Researcher: Our target is a T9SS type A sorting domain-containing protein from Chryseobacterium, possibly just one domain of it. Sorting domains of this kind mark proteins for export through the type IX secretion system. The binder is a nanobody, and both chains are numbered sequentially from their first residue.

Target sequence: MKSGQKLNIAIKNAKRNLKAEIYDMTGQLLTAARGSVEEINKKVNDRMQNLKTGIYIISIYDEDTSLYQSKIIKE

Starting nanobody: QVQLQQSGGGLVQAGGSLRLSCAASGRTSSIKSVGWFRQAPGKEREFVGGIRLGINLLTYADSVRGRFTISRDDAKATVYLQMNSLKPEDTAVYYCATGSTGGSILSESTYSIWGQGTQVTVSS

Predicted starting complex, target first:
């Protein structure tokens, strides 16, 4: 992810109580956000802009069910 | 509360293999990370490898990367450390530890509950 770029997290079903988590490669939890797809996109992108260059893991849940998990490269 | 029971240590010749087990009981749903540490005589305890369970993220110390593998059996609430190609310098007491926070899996401060320790001795 280059400076100034935004992530677009797209989840089918407009669920309102999703959880998003961002981890670094040491497994440290950097942020947790709850809300709709729109709200977590905003919160995740806001947090990512302040992160150093590196590899991060983004994980999205509906309650305890994992919906999405991906590595994101921040440049 | 969480209790940890370690097993699987012992004496092995260089080049050999051992598998360590770390079985959890109690409030095991609270466990978010598991770390393996080791302490050789006269040395400080050092990180060996760890796992962030919710995202299945594995990290290893450089000295063991490629030789040691962490695996899990969620049904048994157990984490394993498979140690291959063992060297005399791997001789140490090995500890498993669990954490319930979002801290780095490399840091000892992440882990609040520690196993009793298992001796591993690798003869040349």
């Amino acid at each position: 992810m280059k400076s100034g770029q935004k992530l677009n997290i797209a989840i089918k079903n407009a669920k309102r109580n999703l959880k998003a988590e961002i981890y670094d490669m040491t497994g440290q939890l950097l942020t947790a956000a709850r809300g709709s797809v729109e709200e977590i996109n905003k919160k995740v992108n806001d947090r990512m802009q302040n992160l150093k260059t590196g590899i991060y893991i983004i994980s999205i849940y509906d309650e305890d069910t994992s919906l999405y998990q991906s590595k994101i490269i921040k440049e | 509360q969480v209790q940890l029971q370690q097993s699987g240590g012992g004496l092995v010749q260089a080049g050999g293999s051992l598998r360590l087990s770390c079985a959890a009981s109690g409030r095991t749903s609270s466990i978010k990370s598991v770390g393996w540490f080791r302490q050789a005589p006269g040395k400080e305890r050092e990180f060996v490898g760890g796992i962030r369970l919710g995202i299945n993220l594995l990290t290893y110390a450089d000295s063991v990367r490629g030789r040691f593998t962490i695996s899990r059996d969620d049904a048994k609430a157990t984490v394993y450390l498979q140690m291959n190609s063992l060297k005399p310098e791997d001789t140490a007491v090995y500890y498993c530890a669990t954490g319930s926070t979002g801290g780095s899996i490399l840091s000892e401060s992440t882990y609040s509950i520690w196993g009793q320790g298992t001796q591993v001795t690798v003869s040349s």

How does the starting design sit?

Modeller: It is modelled with two loops on the target, CDR2 and CDR3. In CDR2, binder R52 packs on target Y23 and G27, and its side chain hydrogen-bonds to the backbone of G27. Binder I55 packs among Y23, I57 and Q69, with a backbone hydrogen bond to Q69, while L57 rests on M25 and I57. In CDR3, G102 and I105 pair backbone to backbone with target L29 and T26. S104 also hydrogen-bonds to T26, and I105 and L106 pack against it. So the target offers a strand surface beside a loop, M25 to L29. Every structure here, and every gain, loss or tie, is a computed estimate, not a measurement.

Researcher: The first round makes two substitutions in the starting design, L to V at position 57 in CDR2 and S to N at position 104 in CDR3. Is the pair expected to be affinity-enhancing or affinity-reducing?

Modeller: Expected to be strongly reducing, so the starting design remains the current lead. L57 had packed on target M25 and I57, and S104 had hydrogen-bonded to T26. The changed binder has no reliably predicted placement, so its new contacts can't be read. Valine is smaller than leucine and asparagine larger than serine, but the two came together and neither can be blamed alone.

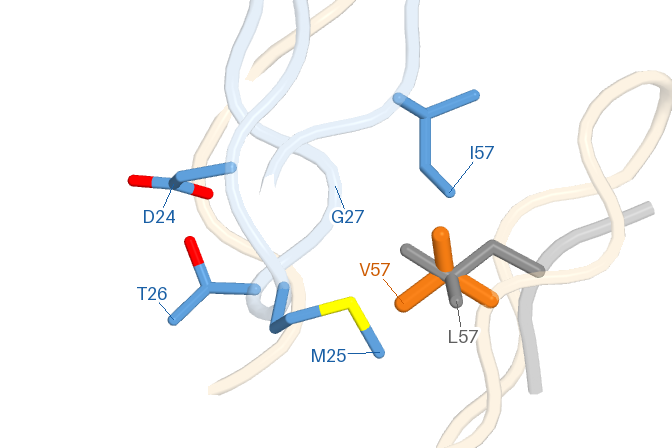
L to V at position 57, old side chain gray and new one orange, with target residues D24, M25, T26, G27 and I57 in blue. Throughout, dashed lines are the polar contacts of just the one model drawn; the text goes by what most predictions agree on, which may be fewer bonds.

Researcher: Next is R to L at position 52, in CDR2. Does it strengthen or weaken the complex with the target?

Modeller: It is predicted to weaken it, and the current lead stays. Leucine still packs on target Y23 and G27, as arginine did, but the hydrogen bond to the G27 backbone is gone. The likely reason is that leucine's side chain is purely hydrophobic and can't replace that bond.

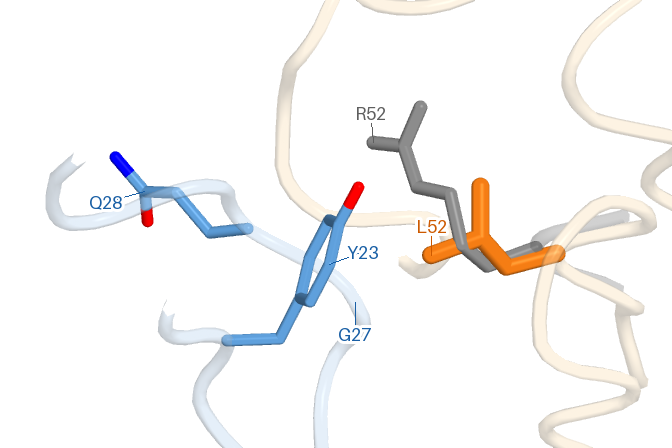
R to L at position 52, with target residues Y23, G27 and Q28.

Researcher: Back to position 57, now L to F. Does that cost us anything in binding to the target?

Modeller: No, it is predicted to gain binding, and this version becomes the current lead. Leucine touched M25 and I57; phenylalanine packs on those and also on T26 and G27. Its larger aromatic side chain probably covers more of the target loop. Elsewhere, binder G54 gains a backbone hydrogen bond to Y61, while R52 loses its packing on G27 and I105 its packing on T26.

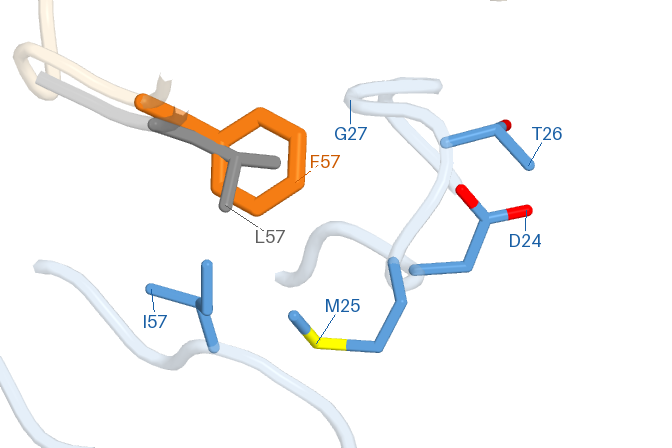
L to F at position 57, with target residues D24, M25, T26, G27 and I57.

Researcher: This round pairs two CDR3 substitutions, G to S at position 102 and I to L at position 105. State how they alter the interaction between the binder and the target.

Modeller: The interaction is predicted to be enhanced, and the pair is carried into the current lead. Both backbone pairings persist, 102 with target L29 and 105 with T26. S102 now also packs on L29, and L105 packs on T26 and G27. The added side-chain contact may explain the gain, though the shares of the two substitutions can't be separated.

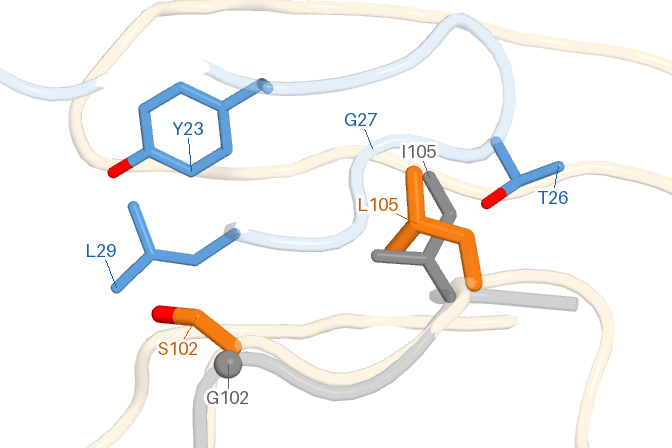
G to S at position 102 and I to L at position 105, with target residues Y23, T26, G27 and L29.

Researcher: Between those two sits position 103, where G becomes Y. Is this expected to be affinity-enhancing or affinity-reducing?

Modeller: Expected to be reducing, so the current lead is unchanged. Glycine made only slight contact with target G27 and Q28, and tyrosine, for all its size, does no more. The contacts don't explain the loss.

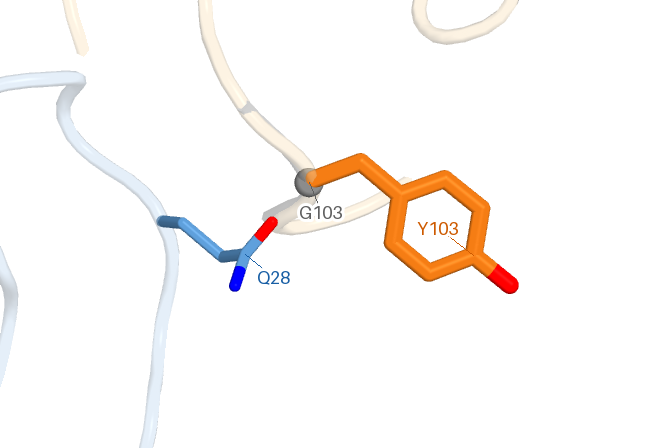
G to Y at position 103, with target residue Q28.

Researcher: Position 52 again, with R to A. Does it strengthen or weaken the complex with the target?

Modeller: It is predicted to weaken it greatly, and the current lead stands. R52 packs on target Y23 and hydrogen-bonds to the G27 backbone; A52 holds no lasting contact with the target. Alanine is probably too small, and has no polar group in its side chain to make the bond.

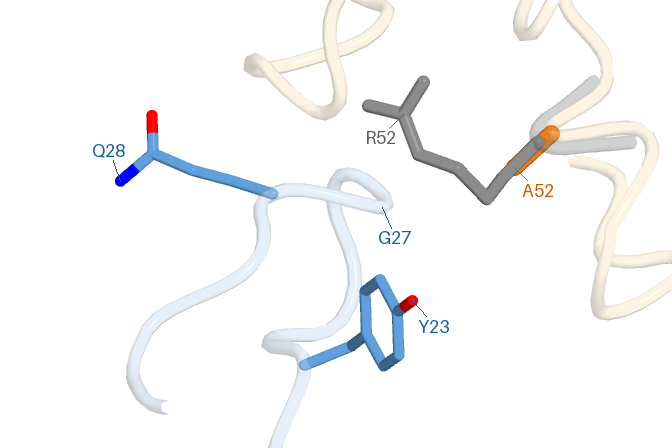
R to A at position 52, with target residues Y23, G27 and Q28.

Researcher: And R to S at the same position? Does it cost us anything in binding to the target?

Modeller: Yes, a large loss of binding is predicted, and the current lead is kept. Serine is polar, yet it too loses both the packing on Y23 and the bond to G27, probably because it is so much shorter than arginine. Binder I55 also loses its packing on I57 and Q69.

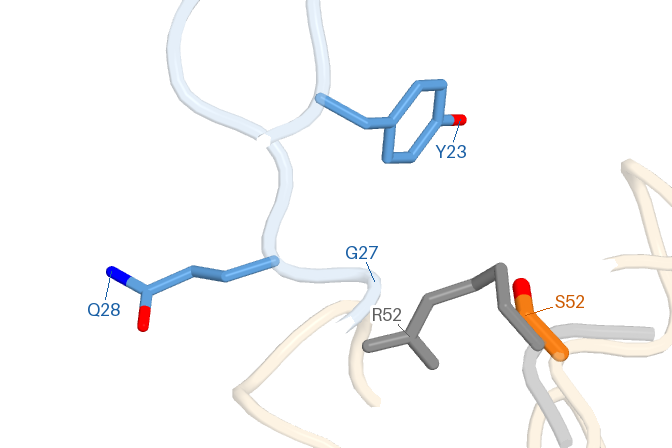
R to S at position 52, with target residues Y23, G27 and Q28.

Researcher: Now a pair, R to Y at position 52 and S to Q at position 104. State how it alters the interaction between the binder and the target.

Modeller: The interaction is predicted to be much diminished, so the current lead holds. Before the change, R52 engaged Y23 and G27, and S104 hydrogen-bonded to T26. The model settles on no dependable position for the new binder, so we can't tell which contacts fail, or which substitution does the harm.

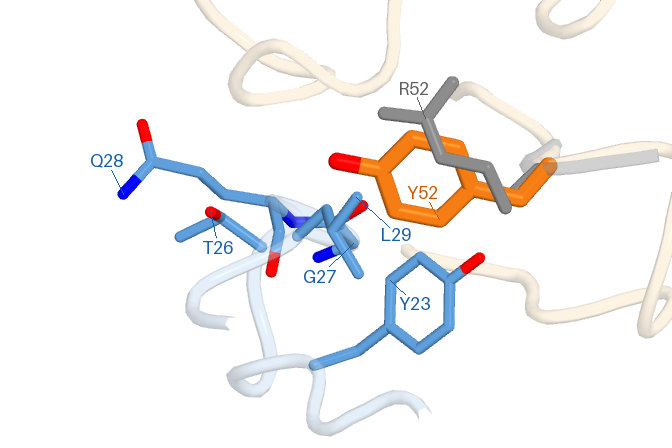
R to Y at position 52, laid onto the earlier design's pose, with target residues Y23, T26, G27, Q28 and L29.

Researcher: Take position 104 by itself, S to F. Is it expected to be affinity-enhancing or affinity-reducing?

Modeller: Expected to be strongly reducing, and the current lead remains. Here the substitution stands alone, so the loss belongs to it. Serine's hydrogen bond to target T26 is something phenylalanine's bulky, nonpolar side chain can't make, which is the likely problem. The new placement is too uncertain to show more.

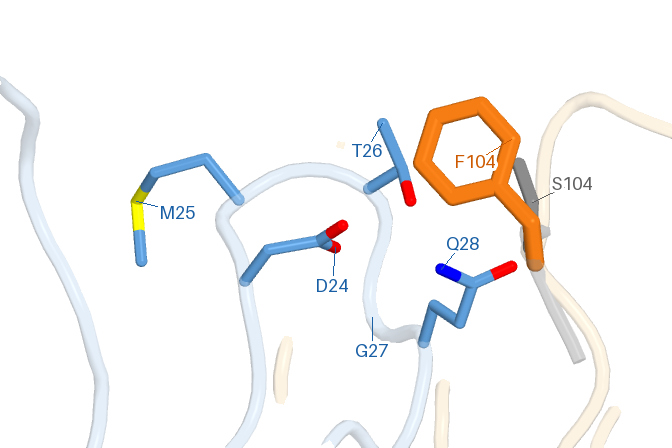
S to F at position 104, laid onto the earlier design's pose, with target residues D24, M25, T26, G27 and Q28.

Researcher: In CDR2, I becomes Y at position 55. Does this strengthen or weaken the complex with the target?

Modeller: It is predicted to weaken it greatly, and the current lead stays. I55 packs on target Y23, I57 and Q69, and its backbone hydrogen-bonds to Q69. With tyrosine, no trustworthy placement emerges. A larger side chain with a polar hydroxyl may not suit the spot that isoleucine fills.

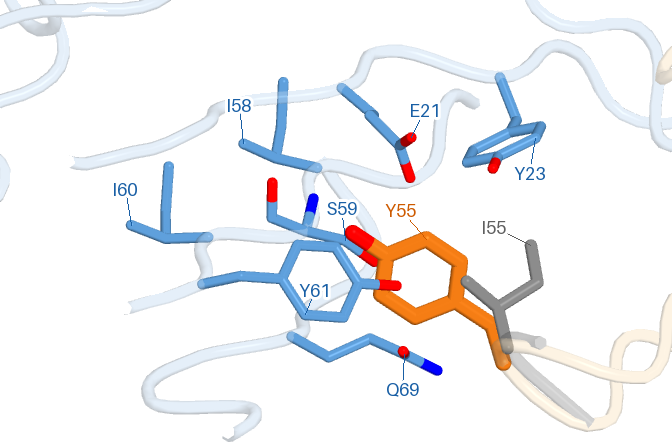
I to Y at position 55, laid onto the earlier design's pose, with target residues E21, Y23, I58, S59, I60, Y61 and Q69.

Researcher: Another pair: F to S at position 57 and S to T at position 102. Does it cost us anything in binding to the target?

Modeller: Yes, a large loss is predicted, and the current lead is retained. F57 covers M25, T26, G27 and I57, while S102 pairs with and packs on L29. The altered binder can't be placed with any certainty. Swapping an aromatic ring for small, polar serine is a plausible cause, but the pairing leaves that unproven.

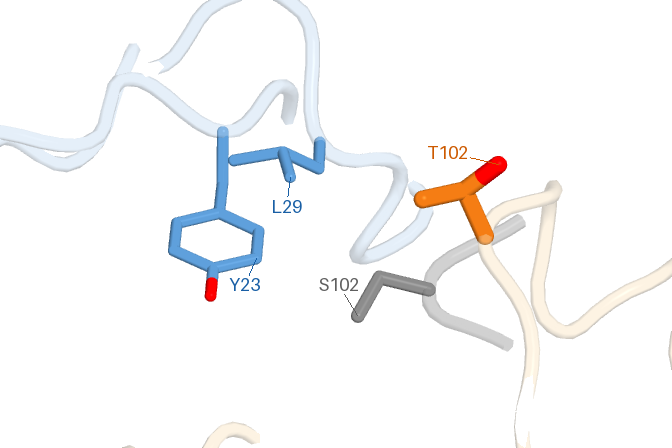
S to T at position 102, laid onto the earlier design's pose, with target residues Y23 and L29.

Researcher: Next, T to S at position 59 in CDR2 together with L to F at position 105 in CDR3. State how they alter the interaction between the binder and the target.

Modeller: The interaction is predicted to be much diminished, leaving the current lead in place. That is hard to read from the contacts. S59 gains a hydrogen bond to the M25 backbone where T59 had only grazed M25, and F105 keeps leucine's backbone pairing with T26 and its packing on T26 and G27. R52 even regains packing on G27. The one listed loss, I55's packing on I57, seems too small to account for the drop.

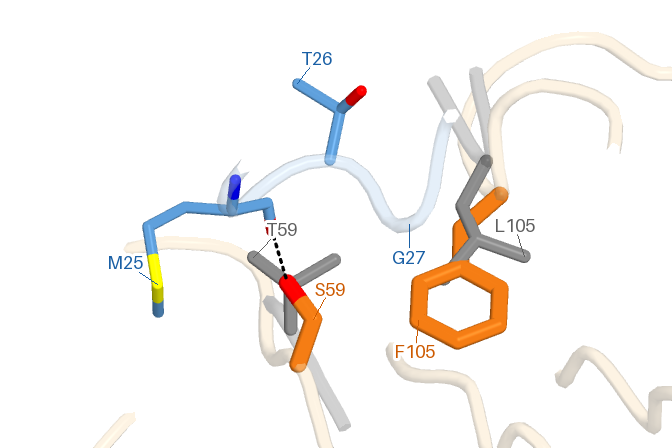
T to S at position 59 and L to F at position 105, with target residues M25, T26 and G27.

Researcher: Position 52 once more, R to N. Is it expected to be affinity-enhancing or affinity-reducing?

Modeller: Expected to be reducing, though less severely than alanine or serine there. The current lead stays. Asparagine keeps the hydrogen bond to the G27 backbone but loses the packing on Y23, probably because it is shorter than arginine. I55 also loses its packing on I57.

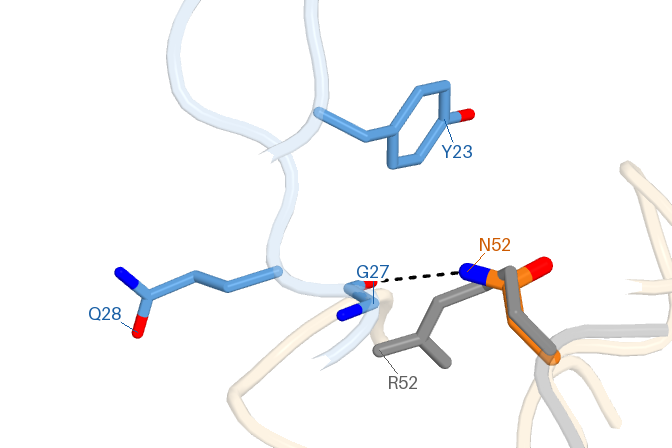
R to N at position 52, with target residues Y23, G27 and Q28.

Researcher: What about F to H at position 57? Does it strengthen or weaken the complex with the target?

Modeller: It is predicted to do neither, and the current lead is kept. Histidine still packs on M25 and I57 but gives up T26 and G27. In exchange, its side chain hydrogen-bonds to the M25 backbone. Being both aromatic and polar, it may offset one contact with the other.

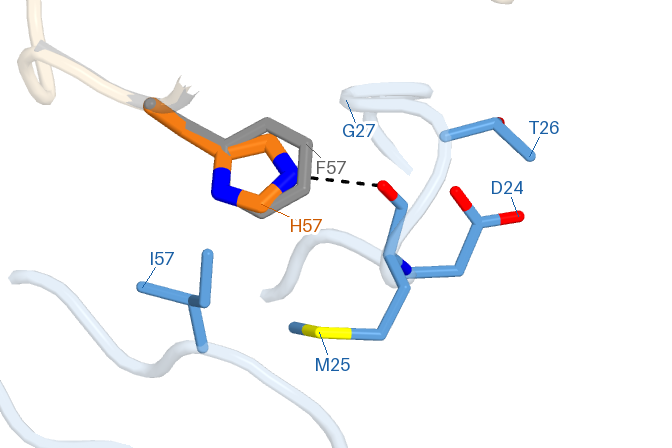
F to H at position 57, with target residues D24, M25, T26, G27 and I57.

Researcher: And F to L at position 57, now that the CDR3 changes are in place? Does it cost us anything in binding to the target?

Modeller: Yes, some binding is predicted to be lost, so the current lead remains. Leucine packs only on M25, where phenylalanine also reached T26, G27 and I57, and I55 again loses I57. The smaller, non-aromatic side chain probably covers too little.

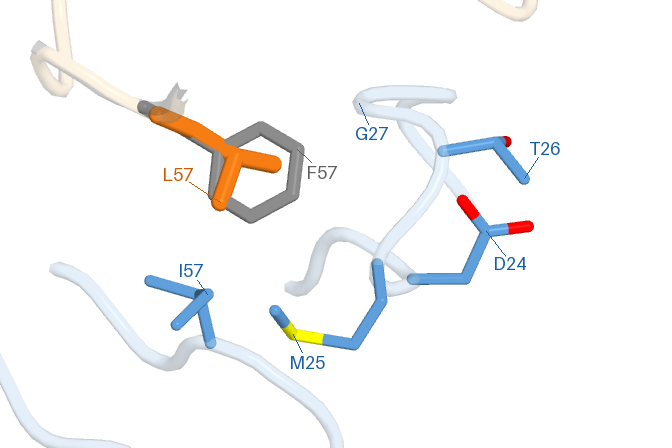
F to L at position 57, with target residues D24, M25, T26, G27 and I57.

Researcher: This round puts R in place of G at position 54, in CDR2. State how that alters the interaction between the binder and the target.

Modeller: The interaction is predicted to be enhanced, and this becomes the current lead. Glycine had only brushed Y61. Arginine packs on target E21 and Y61 and forms a salt bridge with E21. Opposite charges meeting is the likely source of the gain.

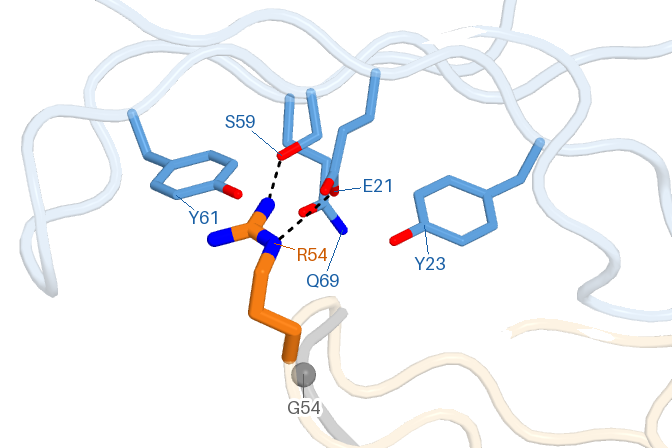
G to R at position 54, with target residues E21, Y23, S59, Y61 and Q69.

Researcher: Then R to K at position 54, with S to Y at position 102. Is the pair expected to be affinity-enhancing or affinity-reducing?

Modeller: Expected to be neither, so the current lead is unchanged. K54 keeps the salt bridge with E21 and the packing on Y61, but loses the packing on E21 and lies near target K19, a like charge. Y102 keeps serine's contacts with L29. Preserving the positive charge may be why binding holds, though a pair can hide opposing effects.

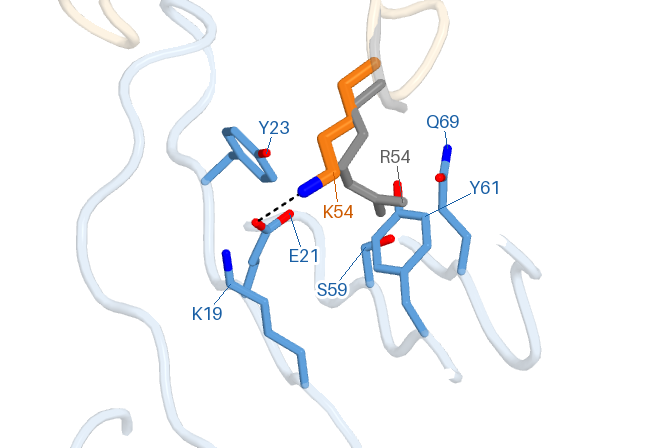
R to K at position 54, with target residues K19, E21, Y23, S59, Y61 and Q69.

Researcher: Where does that leave us?

Modeller: The best design overall is the starting nanobody with F57, S102, L105 and R54. It is predicted to bind far better than the start, though whether it binds at all is unknown.

Final design: QVQLQQSGGGLVQAGGSLRLSCAASGRTSSIKSVGWFRQAPGKEREFVGGIRLRINFLTYADSVRGRFTISRDDAKATVYLQMNSLKPEDTAVYYCATGSTSGSLLSESTYSIWGQGTQVTVSS

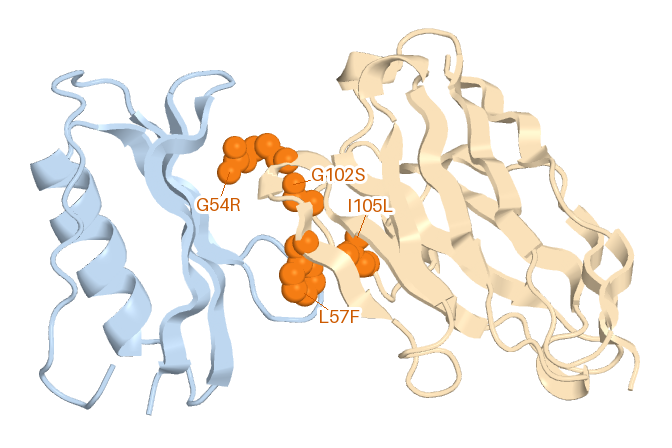
The whole final complex, target pale blue and binder pale orange, with the side chains that differ from the start as orange spheres.

Researcher: So what does this target want from a binder?

Modeller: The predictions favor a CDR2 that reaches across the strands and a CDR3 that pairs with the loop. Position 52 wants arginine, which both packs on Y23 and bonds to G27: leucine and asparagine each keep one of those contacts and lose ground, while alanine and serine keep neither and fall much further. Position 54 wants a positive charge facing E21; arginine is the clear case, and lysine was tried only alongside another change. Position 55 favors isoleucine over tyrosine. Position 57 wants an aromatic side chain over M25 and its neighbors, with phenylalanine ahead of leucine and level with histidine.

In CDR3, position 104 favors small, polar serine near T26. Phenylalanine alone is predicted to be very harmful there, and asparagine and glutamine appeared only in losing pairs. Serine at 102 and leucine at 105 helped together, so their separate worth is open. Glycine is preferred to tyrosine at 103, for reasons the contacts don't show. Above all, avoid trimming the side chain at 52 or putting bulk at 55 or 104.